The target was a histidine phosphatase family protein from Hymenobacter.

Target sequence: MRHAEKGTEPANDPPLTPAGEQRALALRAKLKSKPVAAIFTTDTRRTRATVAPLAAALKLTPQVYNPRQLTELATQIKQTYAGKTVVVVGHSNTILETAEALGATRPVPTIGDAEFNYLLEVKVPAQGASTAKATRYGAGQK

Starting antibody Fv, numbered sequentially along each chain: VH: QVQLVQSGAEVKKPGSSVKVSCKASGYSFSSYDMHWVRQAPGQGLEWMGWILALFGLTQYNEKFKGRVTITADKSTSTAYMELSSLRSEDTAVYYCARADFLPSYWGQGTTVTVSS VL: DIQMTQSPSSLSASVGDRVTITCKASQNIYKNVAWYQQKPGKAPKSLISSANKLQSGVPSRFSGSGSGTDFTLTISSLQPEDFATYFCQQHIFYPLTFGQGTKVEIK

Folding the sequences together gives this model.
């Protein structure tokens, strides 16, 4: 999924808004009972904060990845976490590309700048093609 | 230039409590985990817990079983660790540390001596 | 809780030696091990995360390897400033736990 709703200042590393904080809590509620082995995030305040409630509930520390090296992330997931479930938080311009780096066809063509409620479920089988499914979570986009 | 400045050394009697402060500067205090780690003389490191002030989230090492309380004051960018029912084996240096996913910036340490 | 067991507990070495320290986790932690250096009277310093990711400003003579339960810190050519105590730590499951430390002393 992408990070939750963000502010505008500072422009290069904005924090979550109150709506974004509520979305982080909704993500926790959605995923806290899943058998998550690892959480991956980019190194921004908004991405870190989006997974912080979930990470605390799962008693896991998130790991930072380079959003410009998604093939490397995909290789790490496939090799180190084979047979496991991982959570990846990214950006509107990277999460569909992450699904593609895992070998799936993107389930929607784009993620809009005002769309924060997509959760992409990517299944990477031992054999055959990966698949991706888009669902929604938390509050709607209005 | 991240800085973590801790309160001064303390000498305490068994059964009392200690509250150590850690004042942070140079970063967005509420956006990062603040960890507490202690080290008894000549011993290794022991993780006590952390707080993320943004969500009021805490995690504790169950070893301390209700004796440790970690709090934060966003308005002063200060984290606190309080350890109650002190015993002689609680004599240690207590560190605060800000995590970049692991403790990367450390305070100078606070020596707490528990003696009868 | 995940127990982290280091060996050796201490070693003596000369400047220029290759030094290897091992760390064993009591259960699978994948690659989620960090290594720290601590000098007397100082706070620990982070060297490596995620088994093999060198932290910024750490000399390239330090390296890490391993996955699963068995991990290694290597100093390829020991320097005078490397005499210190080294700790491993697992950083995926709470409570976070440290190895008991390995003291590297001058021979």
């Amino acid at each position: 999924m992408r990070h939750a709703e963000k502010g505008t200042e500072p422009a290069n590393d904005p924090p979550l808004t109150p709506a974004g904080e509520q979305r982080a809590l909704a993500l926790r509620a959605k995923l806290k009972s899943k058998p998550v082995a690892a959480i991956f995030t980019t190194d921004t305040r908004r991405t870190r904060a989006t997974v912080a409630p979930l990470a605390a509930a799962l008693k896991l520390t998130p790991q930072v990845y380079n959003p410009r090296q998604l093939t490397e992330l995909a290789t790490q997931i496939k090799q180190t976490y084979a047979g496991k479930t991982v959570v990846v938080v990214g950006h509107s311009n990277t999460i569909l590309e992450t699904a593609e780096a895992l070998g799936a066809t993107r389930p929607v063509p784009t993620i809009g700048d005002a769309e924060f409620n997509y959760l992409l479920e990517v299944k990477v089988p031992a054999q055959g093609a990966s698949t991706a499914k888009a669902t929604r979570y938390g509050a709607g986009q209005k | 230039q991240v800085q973590l400045v801790q309160s001064g050394a303390e000498v305490k009697k068994p059964g009392s409590s200690v509250k150590v402060s850690c004042k942070a500067s140079g970063y967005s205090f509420s956006s990062y985990d603040m960890h507490w780690v202690r080290q008894a003389p000549g011993q290794g490191l022991e993780w006590m817990g952390w707080i993320l002030a943004l969500f009021g989230l805490t995690q504790y090492n169950e070893k301390f079983k209700g004796r440790v309380t970690i709090t934060a004051d966003k308005s002063t960018s200060t984290a606190y660790m309080e350890l109650s029912s002190l015993r002689s084996e609680d004599t240690a240096v207590y560190y605060c540390a800000r995590a970049d996913f692991l403790p990367s910036y450390w305070g100078q340490g606070t020596t707490v001596t528990v003696s009868s | 809780d995940i127990q982290m067991t280091q060996s050796p507990s201490s070693l003596s070495a000369s400047v220029g030696d290759r030094v290897t320290i091992t760390c064993k986790a009591s259960q699978n932690i994948y690659k989620n091990v960090a290594w720290y250096q601590q000098k007397p009277g100082k706070a620990p310093k982070s060297l490596i995360s995620s088994a093999n990711k060198l932290q910024s400003g750490v000399p390239s003579r330090f390296s890490g390897s391993g996955s699963g339960t068995d991990f290694t810190l290597t100093i390829s050519s020991l320097q005078p400033e490397d005499f210190a105590t080294y700790f491993c730590q697992q950083h995926i499951f709470y409570p976070l736990t440290f190895g008991q430390g390995t003291k590297v002393e001058i021979k």

All structures and binding outcomes here were predicted by a computational model, and none was measured.

## Step 1: VH F101G + VL Y94D

In the VH F101G + VL Y94D variant, the predicted interaction with the target was preserved. VH Phe101, in CDR-H3, had rested against the target's Arg48 and Val64, whereas glycine only grazed Thr61. VL Tyr94, in CDR-L3, had lain along the target loop from Lys59 to Thr61. Aspartate kept only Lys59, adding a backbone hydrogen bond to it.

Elsewhere, VL Asn32 reached target Gln63, and VL Ile92 formed a backbone hydrogen bond with target Thr61. These gains may have offset the loss of the rings. The starting design remained the parent, the best design so far and the base for the next change.

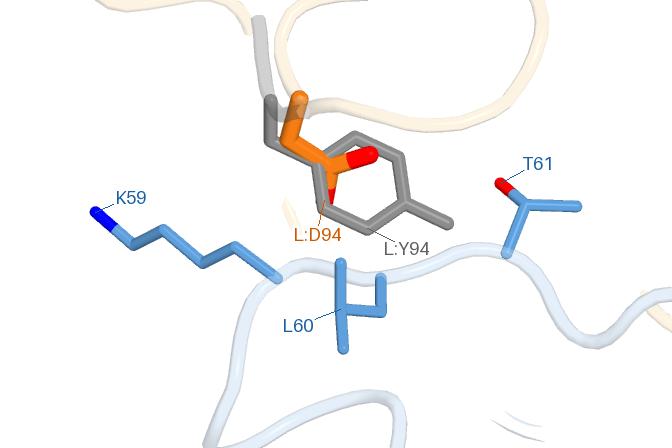
VL Y94D, with the old side chain in gray, the new one in orange and target Lys59, Leu60 and Thr61 in blue. These views use one predicted model apiece and draw its polar contacts as dashes; only those that persist from model to model count as bonds in the text.

## Step 2: VH F55I + VL Y94W

With VH F55I + VL Y94W, the modelled interaction was undermined. VH Phe55, in CDR-H2, had covered a largely nonpolar helical patch of the target: Glu21, Ala24, Leu25, Ala49, Ala52 and Pro53. Isoleucine reached only Pro53. VL Trp94 touched target Ala56 and Lys59 and hydrogen-bonded to Thr61 and the Lys59 backbone. The uncovered patch was the likelier cause of the decline, although neither change was tested alone.

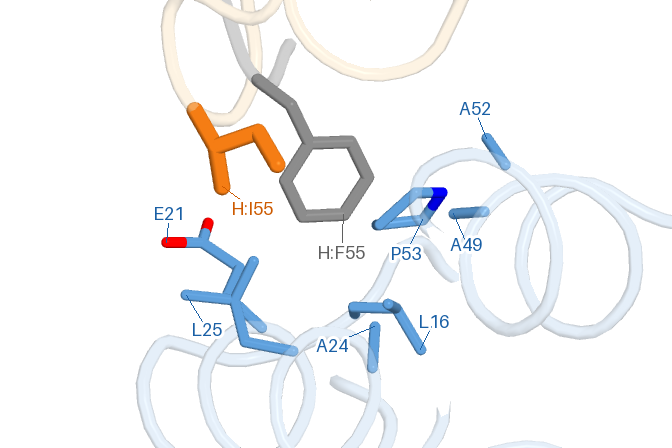
VH F55I among target Glu21, Ala24, Leu25, Ala49, Ala52 and Pro53.

## Step 3: VH Y32F

When VH Y32F was tried, binding held steady, according to the model. VH Tyr32, in CDR-H1, had only brushed target Arg45, and phenylalanine sat more fully against it. The hydroxyl seemed dispensable, but the closer contact brought no clear benefit, so the parent was kept.

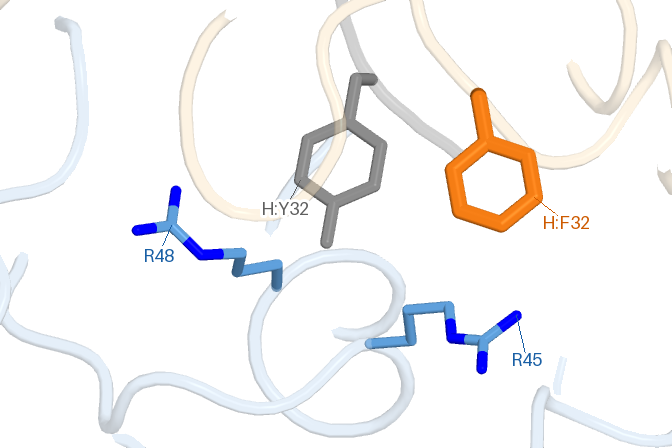
VH Y32F beside target Arg45 and Arg48.

## Step 4: VH S31G + VH L57V

Judged against the parent, VH S31G + VH L57V greatly diminished predicted binding. VH Ser31 had made glancing contact with target Arg45, while VH Leu57 had leaned on the target helix at Ala52, Pro53 and Ala56. The variant could not be placed reliably on the target, leaving no new contacts to compare. Valine may have been too short to reach the helix, or glycine may have made CDR-H1 too flexible. Both changes were discarded.

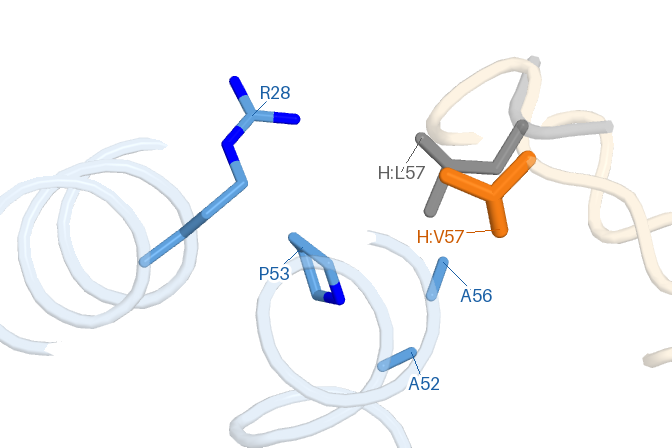
VH L57V with target Arg28, Ala52, Pro53 and Ala56.

## Step 5: VH D100E + VL S50G

Grafting VH D100E + VL S50G onto the parent left its predicted grip essentially unchanged. VH Asp100 had skimmed target Arg48, and the longer glutamate lay near target Asp43, where like charges would be expected to repel. VL position 50 made no lasting contact as either serine or glycine. Neither change added a favorable contact of its own, and neither was kept.

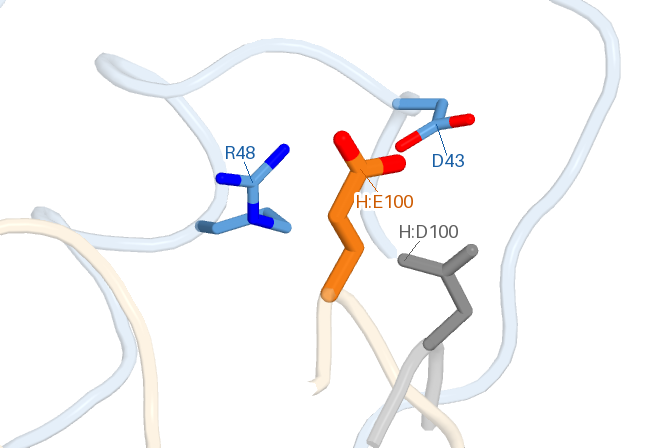
VH D100E near target Asp43 and Arg48.

## Step 6: VL Y94F

In the VL Y94F variant, the computed interaction was maintained, and the parent stayed. Phenylalanine retained tyrosine's contact with target Lys59 but gave up Leu60 and Thr61, suggesting that those contacts contributed little. The backbone bond between VL Ile92 and target Thr61 appeared here too. It had arisen in every reliably placed variant so far, so it said little about any particular change.

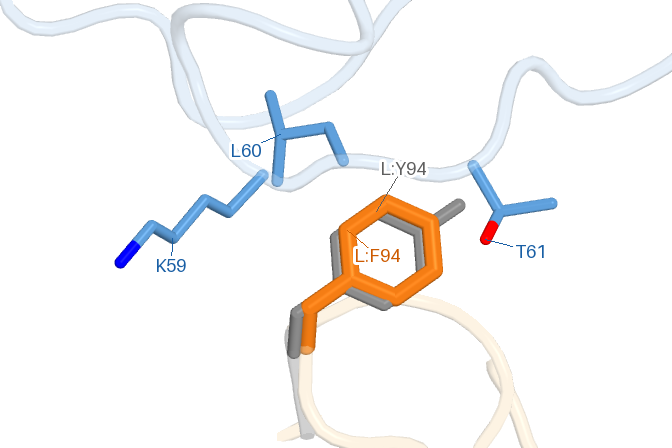
VL Y94F alongside target Lys59, Leu60 and Thr61.

## Step 7: VH S31D

Owing to VH S31D, the predicted interaction was reinforced. Where serine had scarcely reached target Arg45, aspartate formed a salt bridge with it. A negative carboxylate suits arginine's positive guanidinium group, and this pairing probably explained the gain. The recurring VL Ile92 backbone bond also formed, and VH Asp100 came close to the like-charged target Asp43. This variant became the parent.

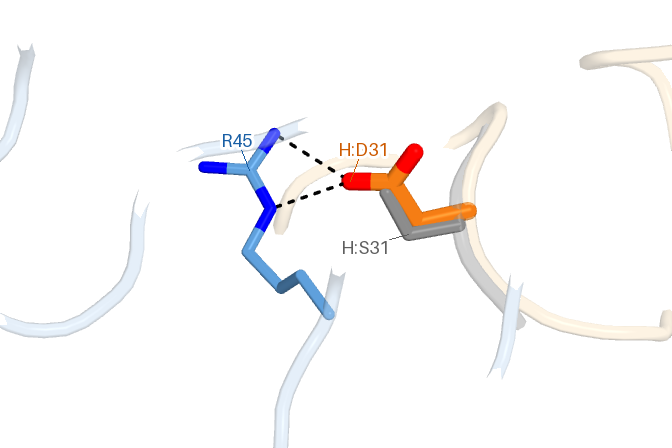
VH S31D beside target Arg45.

## Step 8: VH F55L + VL I92T

VH F55L + VL I92T was tried next, and binding dropped in the model. Leucine at VH position 55 held on to target Glu21 and Pro53 but lost Ala24, Ala49 and Ala52. VL Thr92 made the same bond to target Thr61 as isoleucine had, which is reasonable for a bond between backbone atoms. As in step 2, the contacts suggested that a branched aliphatic side chain could not replace a broad, flat ring, though the accompanying change may have contributed. The parent was retained.

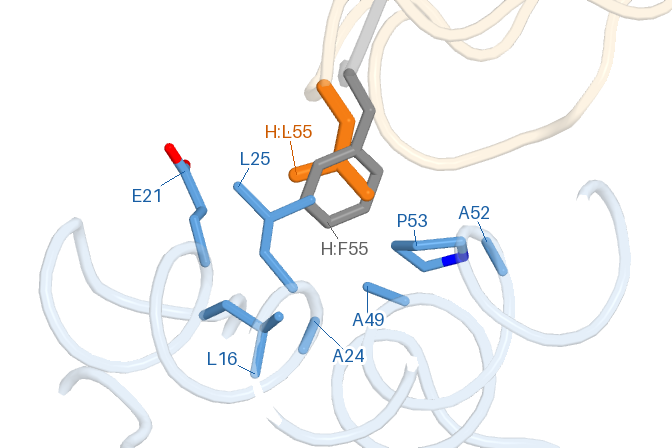
VH F55L with target Glu21, Ala24, Ala49, Ala52 and Pro53.

## Step 9: VH W50H + VH F55Y

Compared with the parent, VH W50H + VH F55Y made no clear difference to predicted binding. VH Tyr55 kept most of phenylalanine's footprint, losing target Ala24 but hydrogen-bonding to the backbone of Ala49. VH His50 gave up the contact that tryptophan had made with target Ala56.

Among other shifts, VH Leu54 met target Ala49, VH Leu57 left target Pro53, and VL Tyr94 gained a backbone bond to target Lys59. Another aromatic ring thus appeared tolerable at VH position 55, although opposing effects of the two changes could have cancelled. Neither was carried forward.

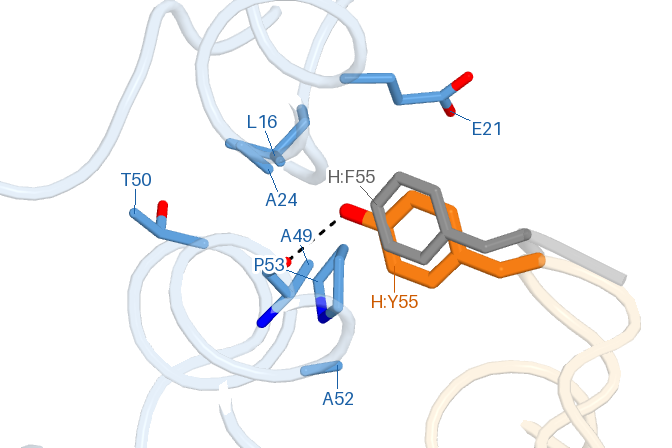
VH F55Y among target Glu21, Ala24, Ala49, Ala52 and Pro53.

## Step 10: VH F55K

Introducing VH F55K into the parent severely loosened its predicted grip. Phenylalanine had spanned the target's alanine-rich patch, but with lysine the model found no trustworthy arrangement of the complex. Although target Glu21 offered an opposite charge nearby, losing the ring and bringing a charge onto a mostly nonpolar surface probably cost far more. This change, made alone and rejected, showed directly how sensitive the position was.

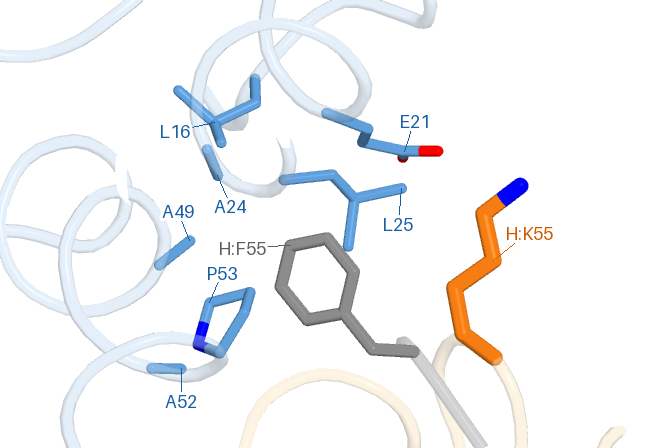
VH F55K, laid onto the parent's pose, with target Glu21, Ala24, Ala49, Ala52 and Pro53.

## Step 11: VL F93R

In the VL F93R variant, the predicted interaction was strengthened. Both phenylalanine and arginine lay against target Leu60, a contact that arginine's hydrocarbon stem can plausibly supply. VL Tyr94 gained its backbone bond to target Lys59, and VH Asp100 no longer sat near target Asp43. Both shifts had also occurred in step 9 without a net gain, so the contacts did not fully explain the result. VL F93R joined VH S31D in the new parent.

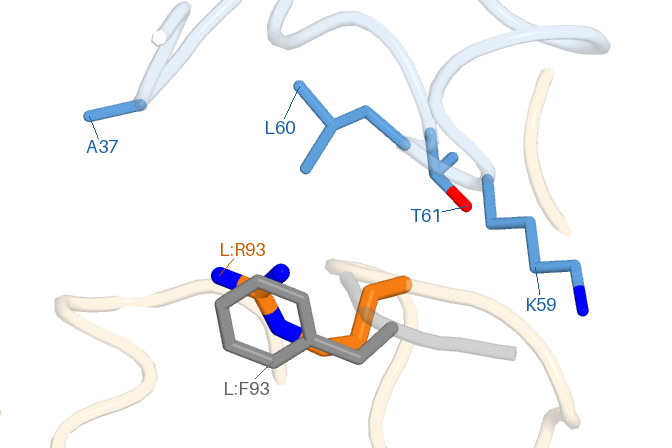
VL F93R with target Ala37, Lys59, Leu60 and Thr61.

## Step 12: VH D33E + VL Y94T

With VH D33E + VL Y94T, the modelled interaction was reinforced. VH position 33 had no persistent target contact before or after. VL Thr94 kept the backbone bond to target Lys59 while losing tyrosine's packing against that residue, and VH Asp100 was again close to target Asp43.

These contacts offered no evident reason for the gain, and neither change could be credited separately. They did suggest that VL position 94 could hold the target loop without a ring. Both changes passed into the parent.

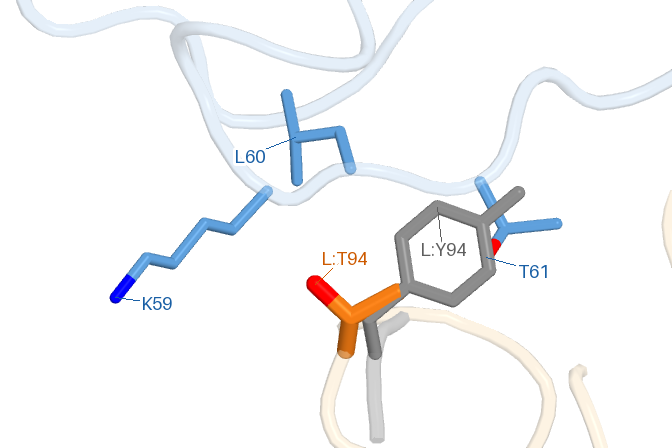
VL Y94T next to target Lys59, Leu60 and Thr61.

## Step 13: VH A99F + VL L96F

When VH A99F + VL L96F was tested, computed binding stayed level. VH Phe99, like alanine before it, found no stable partner on the target, and VL Phe96 only grazed target Thr61, as leucine had. VL Asn32 lost target Gln63, while VH Asp100 parted from target Asp43. The extra bulk apparently added no useful surface, and the parent stood.

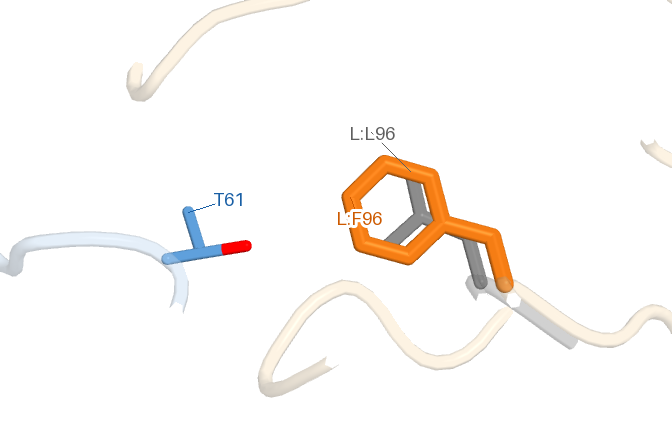
VL L96F near target Thr61.

## Step 14: VH F101D

Relative to the parent, VH F101D diminished predicted binding and was not kept. VH Phe101 had nestled among target Thr41, Arg48, Thr61, Pro62 and Val64. Aspartate lost Thr41 and made only faint contact with the rest. New hydrogen bonds, from VH Asp100 to target Arg48 and from VL Asn32 to target Gln63, evidently did not compensate.

Glycine had been tolerated here in step 1, albeit in another parent and with a second change. The penalty may therefore have come from placing a charge in this site as well as from removing the ring.

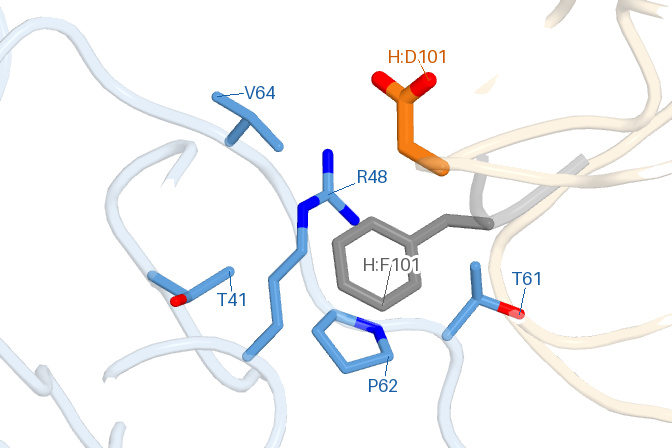
VH F101D among target Thr41, Arg48, Thr61, Pro62 and Val64.

## The resulting design

The best design came from step 12 and carried VH S31D + VH D33E + VL F93R + VL Y94T. Its predicted binding was far better than that of the starting design, with moderate confidence in the modelled interface.

Final sequence: VH: QVQLVQSGAEVKKPGSSVKVSCKASGYSFSDYEMHWVRQAPGQGLEWMGWILALFGLTQYNEKFKGRVTITADKSTSTAYMELSSLRSEDTAVYYCARADFLPSYWGQGTTVTVSS VL: DIQMTQSPSSLSASVGDRVTITCKASQNIYKNVAWYQQKPGKAPKSLISSANKLQSGVPSRFSGSGSGTDFTLTISSLQPEDFATYFCQQHIRTPLTFGQGTKVEIK

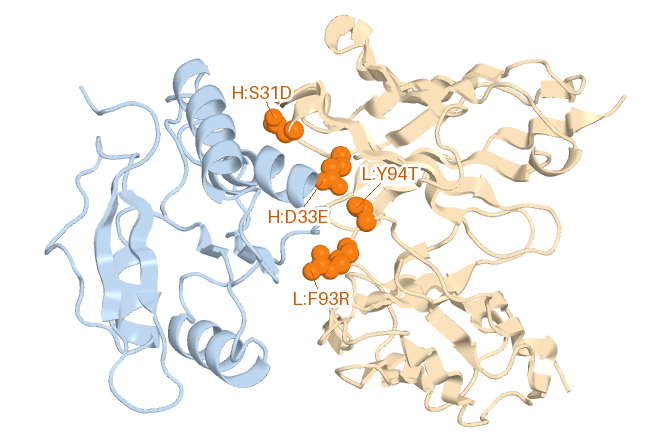
The whole final complex, with the target in pale blue, the binder in pale orange and the side chains that differ from the start as orange spheres.

## What the predictions favored

On the target's helices, the predictions favored an aromatic ring at VH position 55, phenylalanine or possibly tyrosine, over the patch around Ala49, Ala52 and Pro53. VH Trp50, Leu57 and Gln59 extended that contact along target Pro53 and Ala56. Aspartate at VH position 31 paired with target Arg45, while VH Asp100 formed a salt bridge with target Arg48 despite lying near Asp43. Phenylalanine suited VH position 101 better than aspartate did.

Along the target loop from Lys59 to Thr61, VL positions 92 and 94 bonded through their backbones, and position 94 accepted varied side chains. Arginine was preferred to phenylalanine at VL position 93, and VL Thr94 was favored together with VH Glu33.

The predictions argued most directly against lysine at VH position 55 and aspartate at VH position 101. Paired changes also cautioned against leucine or isoleucine at VH position 55, and strongly against combining VH Gly31 with VH Val57.